# Minibinder design against an Erwinia CesT family chaperone

The target was a CesT family type III secretion system chaperone from Erwinia.

Target sequence: MSASLFHRTVEPLLRHLKVDPTALAGGNSYHIEFPHYSVQLLNIHQASLLMLLSPGRIAEESDPSLPWTLLQLNMFDGERPVIHISALAEQKSLVLWTQERLTQIDAAGVIAQFDRLVARGEEVAQLCAPLPAKAKNPAQNARFSHSLRAELNRRGRRF

Starting minibinder: QIFIVLRFDEETGELVQSGRADSAEDLIEYLEALAEALEEEDDDDDDRRRRYRIFIKLLKQFIKITNKRRRRQ

Predicted complex (target, then binder):
């Protein structure tokens, strides 16, 4: 009896992740752990899907221009849904989020929204990464997979 | 709200754990327990611990948003 609009909306994403949605009883939100990042899918007021990802933090020794670079990434680019970069100031940590109405998002849309959020998260994580003074594989850190499954197999570790 | 908790394996990329938290508060307790179980000197564990703490903060924000709506109604 998983008839909620929220569950039906995220069901295509769950199948894309190879998760059987019929085995998940009564869920109204999700917390998903991947090896290098976590994603939350939150049901806001029974009306909206909010996706959240925290890609990293701004260290004390970071280039002082990094916050300006991140704000520039927040610039409009004509893509939907809009992905926002926000910060938790006390933790010096970044939060990516995107929100769409449950009535406005279809199966391809929820998957694309997730994939774009993760891709933007990787970009931000690379910008926040410490200088590679002892970098082992900088080029490997810059490569991106073409799908979540391939990325999970490739991105199981951080360097 | 009831949270479905999913965890994917590093080596296979497959789902290896699924669970349920009956509220955002219960999920916070779960994430706190995960953060305490991680090893101090493993760089990957440090990153995971930091992530769990960030999501705890985000869940507290979510609770505030949800409780505010209920008071207005």
């Amino acid at each position: 009896m998983s008839a909620s609009l929220f569950h039906r909306t995220v069901e295509p994403l769950l199948r894309h992740l190879k998760v059987d949605p019929t085995a998940l009883a009564g869920g109204n939100s999700y917390h998903i752990e991947f090896p290098h990042y976590s994603v939350q899918l939150l049901n806001i007021h029974q009306a909206s899907l909010l996706m959240l990802l925290s890609p990293g933090r701004i260290a004390e020794e970071s280039d002082p221009s990094l916050p300006w670079t991140l704000l520039q990434l927040n610039m409009f680019d004509g893509e939907r849904p809009v992905i926002h970069i926000s910060a938790l100031a006390e933790q010096k940590s970044l939060v990516l989020w995107t929100q769409e109405r449950l009535t406005q998002i279809d199966a391809a849309g929820v998957i694309a929204q997730f994939d774009r959020l993760v891709a933007r998260g990787e970009e931000v994580a690379q910008l926040c990464a410490p200088l590679p003074a002892k970098a082992k594989n900088p080029a490997q850190n810059a490569r991106f997979s073409h799908s979540l499954r391939a990325e999970l197999n490739r991105r199981g570790r951080r360097f | 709200q009831i949270f479905i908790v999913l965890r994917f394996d590093e080596e296979t990329g497959e789902l290896v754990q699924s669970g349920r938290a009956d509220s955002a508060e219960d999920l916070i307790e779960y994430l706190e327990a995960l953060a305490e179980a991680l090893e101090e000197e493993d760089d990957d564990d440090d990153d995971r611990r930091r992530r769990y703490r960030i999501f705890i903060k985000l869940l507290k924000q979510f609770i505030k948003i949800t409780n505010k709506r209920r008071r207005r109604q």

All structures and binding effects described here came from computation rather than measurement.

## Round 1: F55L

F55, in the binder's second helix, packed against target H31, S38, Q40, L52 and L53. With F55L, predicted binding was weaker, and the starting design remained the running best. Leucine reached only S38 and Q40, and binder L31 lost target H31. The smaller side chain probably covered too little of the target's sheet.

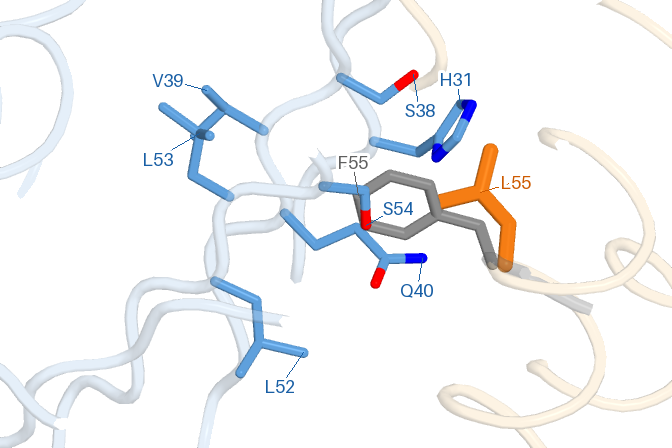
F55L near target H31, S38, Q40 and L52, with the old side chain gray, the new one orange and target residues blue. Throughout, dashed lines are the polar contacts of just the one model drawn; the text follows the consensus of the predictions, so the two can differ.

## Round 2: F3R + R51M

Binder F3, in the first strand, lay on target S29 and L42. R51, in the second helix, packed on target H36 and Y37 and hydrogen-bonded to S38 and the backbone of F34 and H36. The pair ranked far worse and was discarded. No reliable binding arrangement emerged. Either placing a charge against L42 or removing arginine's hydrogen bonds could have been responsible.

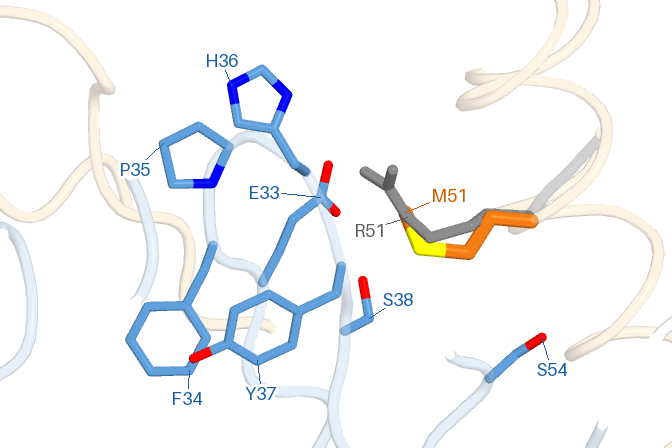
R51M beside target F34, H36, Y37 and S38.

## Round 3: I54T

I54, in the binder's second helix, rested on target L88, Q91 and S93. I54T was predicted to strengthen binding and became the running best. Threonine hydrogen-bonded to S93, while binder L58 picked up L88. A small hydroxyl-bearing residue apparently suited the neighboring serine, despite some lost contacts at binder R51 and F55.

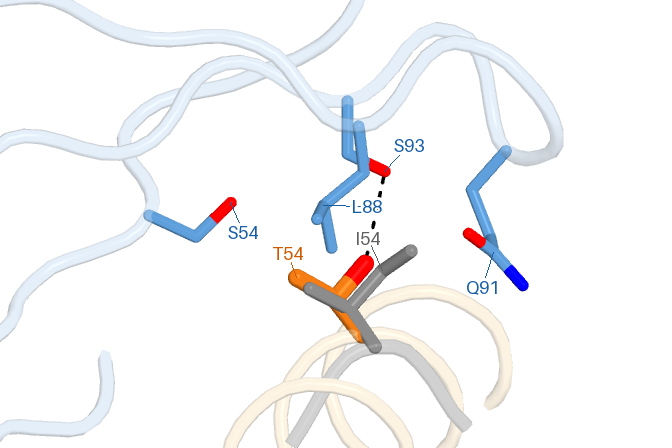
I54T with target L88, Q91 and S93.

## Round 4: E14L + F62Y

E14, in the binder's second strand, had no lasting target contact, and F62, in the second helix, packed on target L42 and I44. The design ranked better, so both substitutions were carried forward.

L14 lay against target K18 and D20, and binder L15 gained backbone pairing with K18. Y62 kept L42 and hydrogen-bonded to the N43 backbone. Removing a negative charge near D20 and adding a hydroxyl to the ring could each have helped, but neither was tested alone.

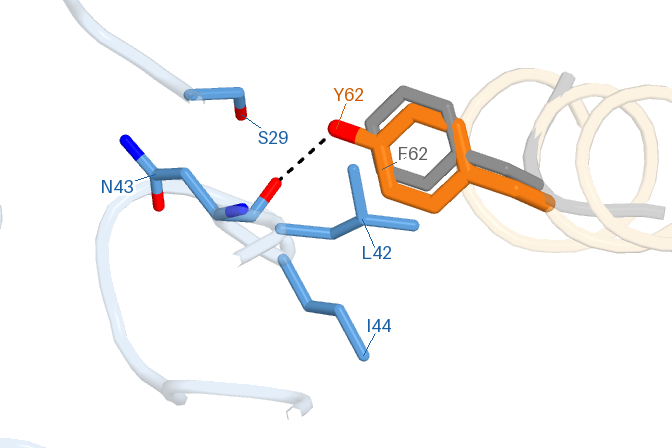
F62Y near target L42, N43 and I44.

## Round 5: I2L + D44N

Binder I2, in the first strand, made backbone hydrogen bonds with target N28 and S29, while D44, in the second helix, had no stable partner. Predicted binding was essentially unchanged, and neither substitution was kept. L2 preserved the pairing and touched target G27, binder F3 lost L42, and N44 stayed unengaged. Backbone pairing probably cared little which aliphatic side chain was present.

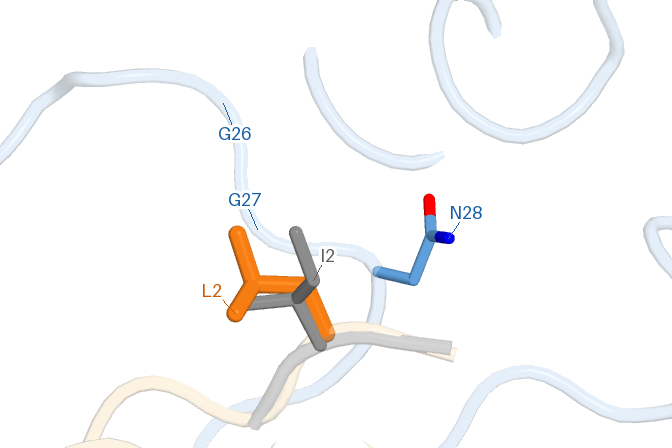
I2L alongside target G26, G27 and N28.

## Round 6: R69Y

R69, late in the binder's second helix, leaned on target H45. R69Y ranked about level with the running best and was not adopted. Tyrosine made the same contact, suggesting that it did not require a positive charge.

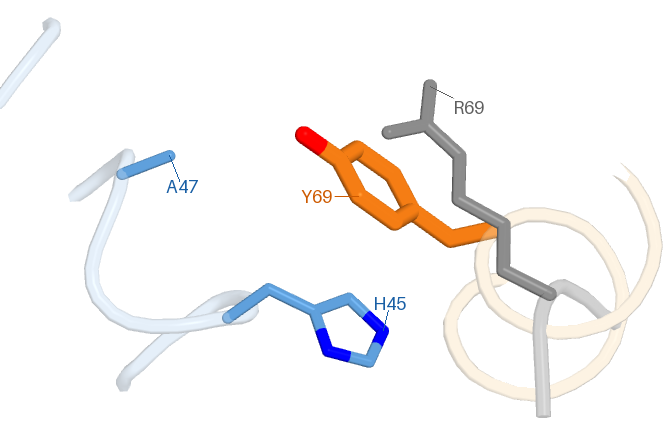
R69Y near target H45 and A47.

## Round 7: L6I + R51Q

Binder L6, in the first strand, packed on target V19, Y30 and I32 and paired with the H31 and E33 backbone. By now R51 had a salt bridge to target E33, besides its contacts with H36, Y37 and S38. Together the substitutions were predicted to weaken binding and were dropped.

The binder shifted. I6 kept the pairing and traded Y30 for L24, while Q51 bonded only to the backbone of target S38 and S54. Losing arginine's reach and charge was a plausible cause, although isoleucine's branching may also have mattered.

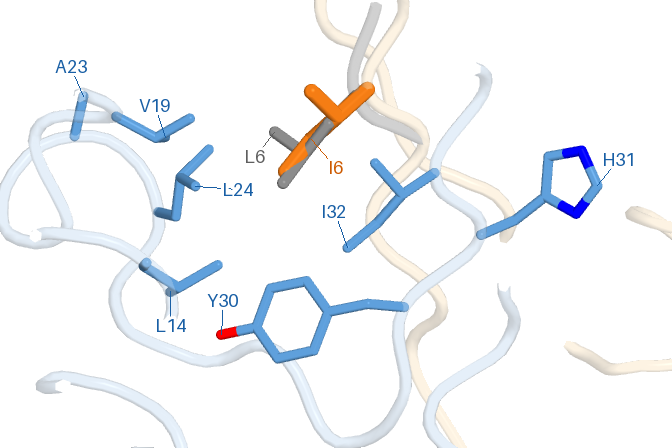
L6I among target V19, L24, Y30 and I32.

## Round 8: V5Y + V16H

V5, in the binder's first strand, packed on target H31, and V16, in the second, grazed target D20. Predicted binding was much weaker, leaving the running best in place. Y5 kept H31 and hydrogen-bonded to E33, while H16 found no steady partner. Binder F3, L6 and F8 lost some contacts as others appeared. The larger residues may have disturbed the strands' fit, but the contacts did not clearly explain so large a drop.

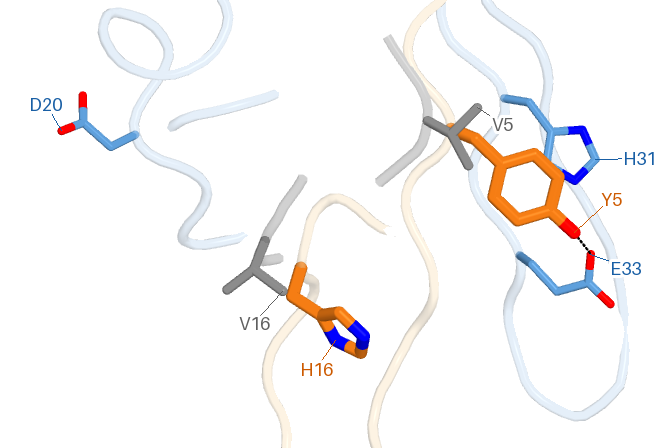
V5Y and V16H with target D20, H31 and E33.

## Round 9: L14R + Y52R

Binder L14 lay on target K18 and D20, and Y52, in the second helix, lay on target E33. The ranking hardly moved, and the pair was set aside. R52 formed a salt bridge with E33, whereas R14 only brushed the target's K18–P21 loop. A gain may have offset a loss, or both positions may have been tolerant.

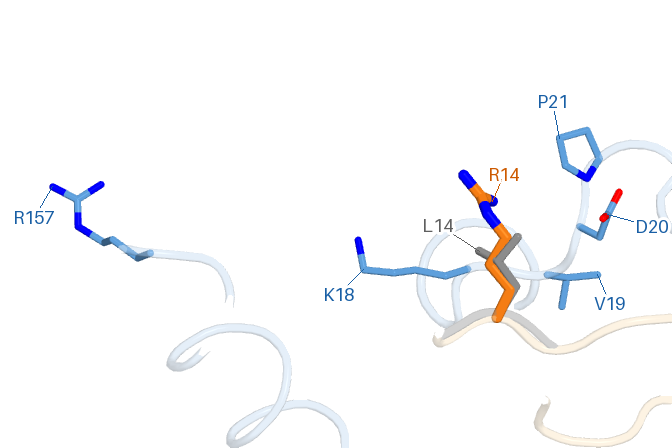
L14R beside target K18, V19, D20 and P21.

## Round 10: F8E + Q61R

F8, in the binder's first strand, paired with the target E33 backbone and packed on P35 and R155. Q61, in the second helix, made no persistent contact. These substitutions left predicted binding about the same and were not retained. E8 kept the pairing and touched target F34 and P35, while R61 stayed unengaged. The backbone at position 8 seemed to matter more than the ring.

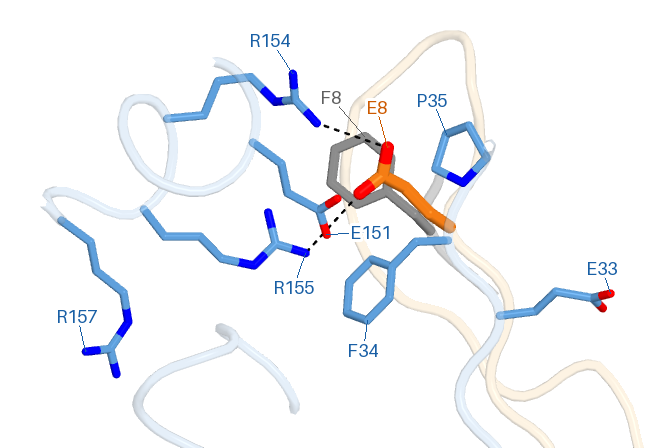
F8E near target E33, F34, P35 and R155.

## Round 11: F3S + L6R

Binder F3 covered target S29 and L42, and L6 sat against V19, Y30 and I32 while pairing with the target's strand. The variant ranked far worse and was abandoned. It bound differently in the model, with S3 lacking steady contact and R6 just reaching target L148. Making both hydrophobic residues polar probably undid the strand's anchoring, though their shares could not be separated.

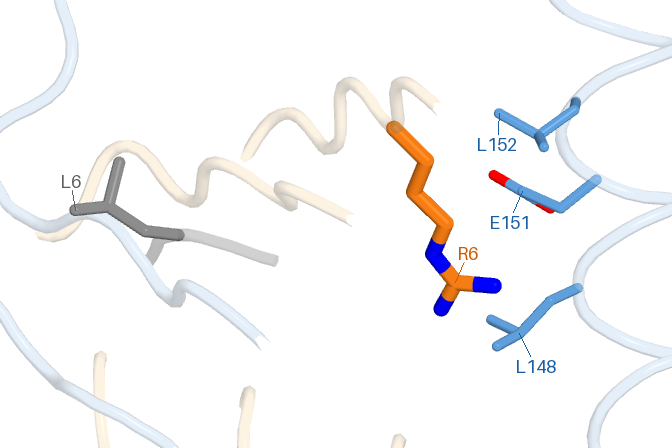
L6R near target L148, E151 and L152, with the old binder laid onto the new pose.

## Round 12: E10P + T66E

E10, in a binder loop, skimmed target P35. T66, in the second helix, packed on target H45 and had a backbone hydrogen bond to it. Predicted binding weakened, so the running best stood.

P10 packed on P35 and made a backbone bond to target R155, and E66 hydrogen-bonded to H45. However, binder V5 lost H31, and L6 exchanged V19 and Y30 for L24. Proline's rigidity may have displaced the adjoining strand.

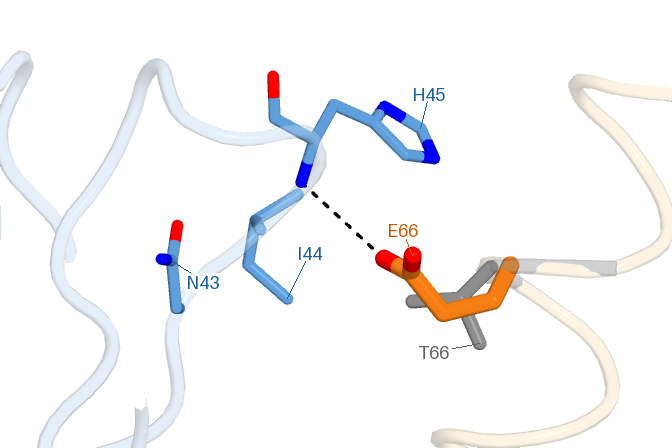
T66E with target N43, I44 and H45.

## Round 13: I4M + R50Q

Binder I4, in the first strand, packed on target Y30 and paired with S29 and H31. R50, in the second helix, touched the like-charged target R57. The design ranked much as before and was not taken forward. M4 reproduced isoleucine's contacts and Q50 still touched R57, so the charge repulsion had probably cost little.

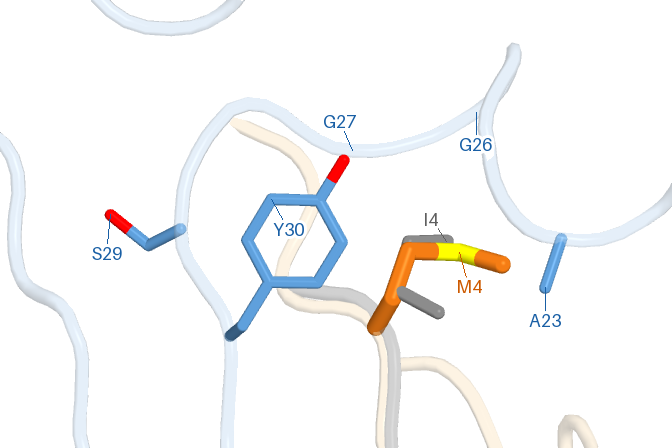
I4M near target G27, S29 and Y30.

## Round 14: Y52W

Binder Y52 rested on target E33. Y52W made no appreciable difference to predicted binding, and tyrosine stayed. Tryptophan added a hydrogen bond to E33, but binder R51 lost its bond to the target H36 backbone, perhaps canceling any benefit.

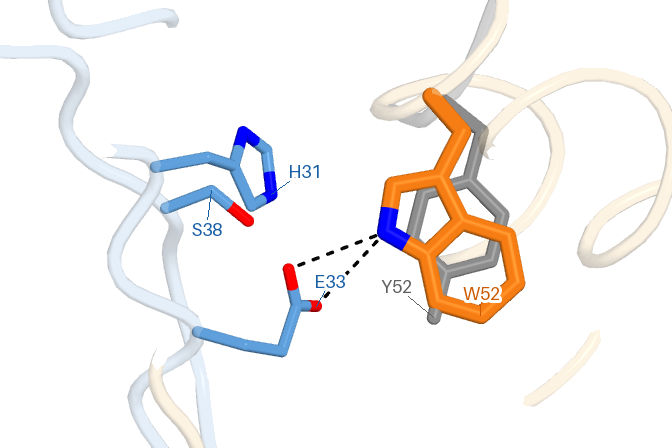
Y52W beside target H31, E33 and S38.

## Round 15: Y52V + K57P

Y52 again started on target E33. Binder K57, in the second helix, packed on target L88 and Q91 and formed a salt bridge with E90. Predicted binding was stronger, and this became the running best.

V52 scarcely reached E33, and P57 kept only Q91. Binder R51 swapped its backbone partner from target H36 to F34, and both R51 and T54 gained packing on target S54. The helix may have seated more closely. Proline usually strains a helix, however, and neither substitution could be credited individually.

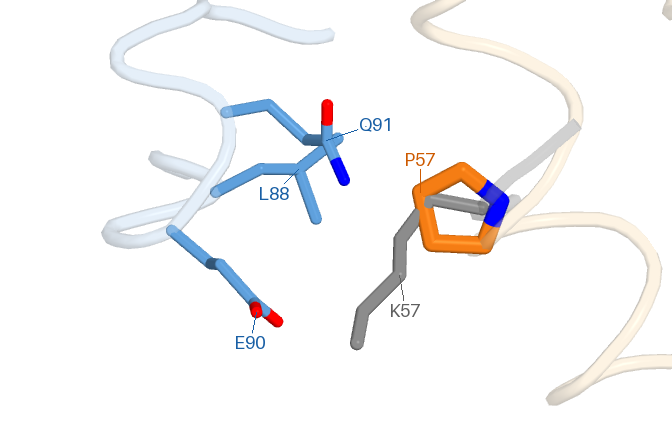
K57P with target L88, E90 and Q91.

## Round 16: R69Y

Binder R69 still lay against target H45 in the updated running best. Repeating R69Y left the ranking about where it was, and arginine was retained. Tyrosine again packed on H45, consistent with a tolerant position.

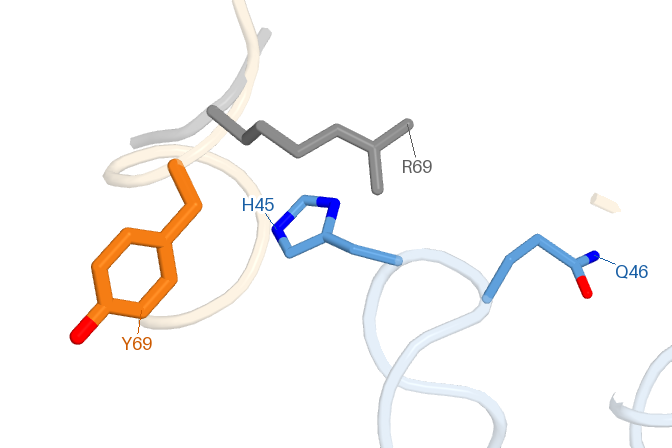
R69Y beside target H45 and Q46.

## Round 17: L27E

L27, in the binder's first helix, only lightly touched target Q40. L27E was predicted to weaken binding and was rejected. Glutamate found no stable partner, and binder L31 lost target H31. Leucine may have supported the packing around the interface in a way a charged residue could not.

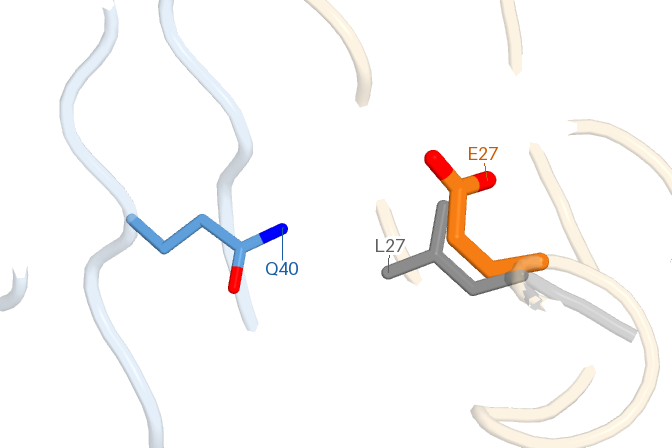
L27E near target Q40.

## Round 18: R50W + R51L

Binder R50 brushed the target's P55–I58 loop. R51 held the E33 salt bridge, hydrogen-bonded to target F34, P35 and S38, and packed on H36, Y37, S38 and S54. The pair ranked worse and was not kept.

W50 packed on target G56 and R57, but L51 retained only Y37, and binder L31, T54 and F55 each lost contact with part of the target. Leucine's inability to replace arginine's polar network was the likelier cause, though it was not isolated.

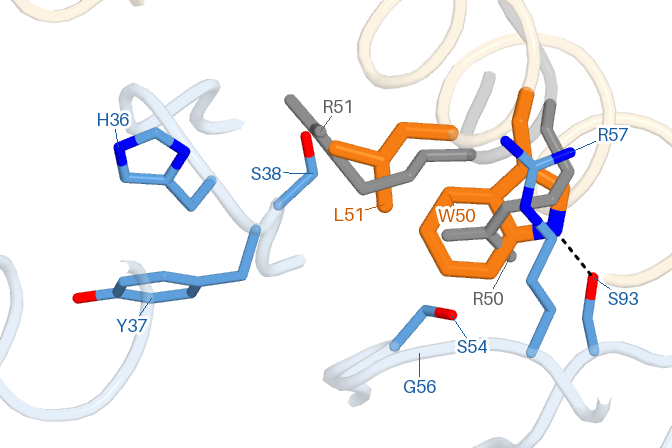
R50W and R51L with target Y37, S38, G56 and R57.

## Round 19: T66E

Binder T66 packed on target H45. On its own, T66E left predicted binding about level and was not adopted. Glutamate added a hydrogen bond to the H45 backbone, while binder L58 lost target L52. This hinted that E10P had caused the decline in round 12, although the running best had changed in between.

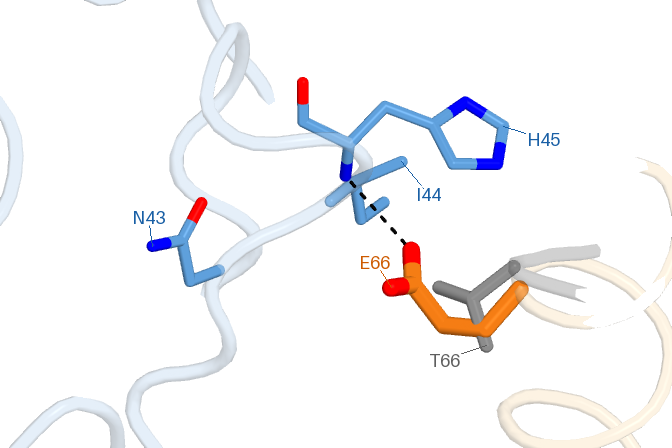
T66E against target N43, I44 and H45.

## The best design and what the target wants

The best design came from round 15 and carried E14L, Y52V, I54T, K57P and F62Y. It ranked far better than the start, with a confidently predicted interface.

Final sequence: QIFIVLRFDEETGLLVQSGRADSAEDLIEYLEALAEALEEEDDDDDDRRRRVRTFIPLLKQYIKITNKRRRRQ

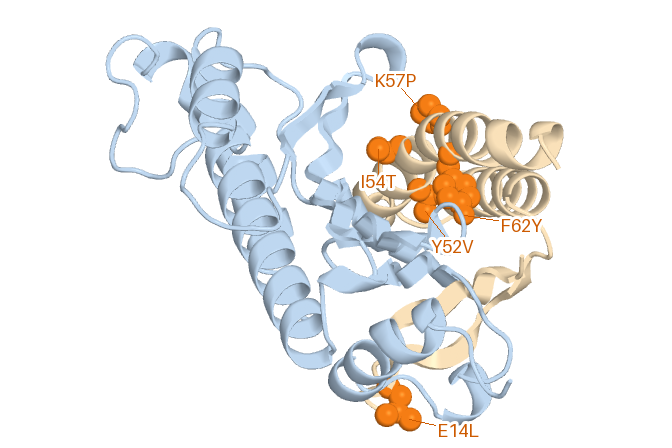
The final complex, with the target pale blue, the binder pale orange and side chains that differ from the start as orange spheres.

The predictions favored a binder strand, positions 2–8, paired backbone to backbone with target N28–E33. Hydrophobic side chains suited binder position 3, against target L42, and position 6, against V19 and I32. Binder L15 added packing on target L17, V19, I32 and F34.

Along the second helix, they favored arginine at 51 for target E33–S38, a small hydroxyl at 54 for target S93, and phenylalanine over leucine at 55. Binder L58 covered target L52, L88 and V95, and Y62 packed on L42 while bonding to N43. L14 with Y62, and V52 with P57, were supported only as pairs. Binder positions 2, 4, 8, 52, 66 and 69 tolerated other side chains, and an extra hydrogen bond or salt bridge there did not by itself improve the ranking.

The predictions argued against leucine at 55 and glutamate at 27. They also disfavored every variant that replaced F3, L6 or R51, enlarged V5 and V16, or put proline at 10, although all of those involved paired substitutions.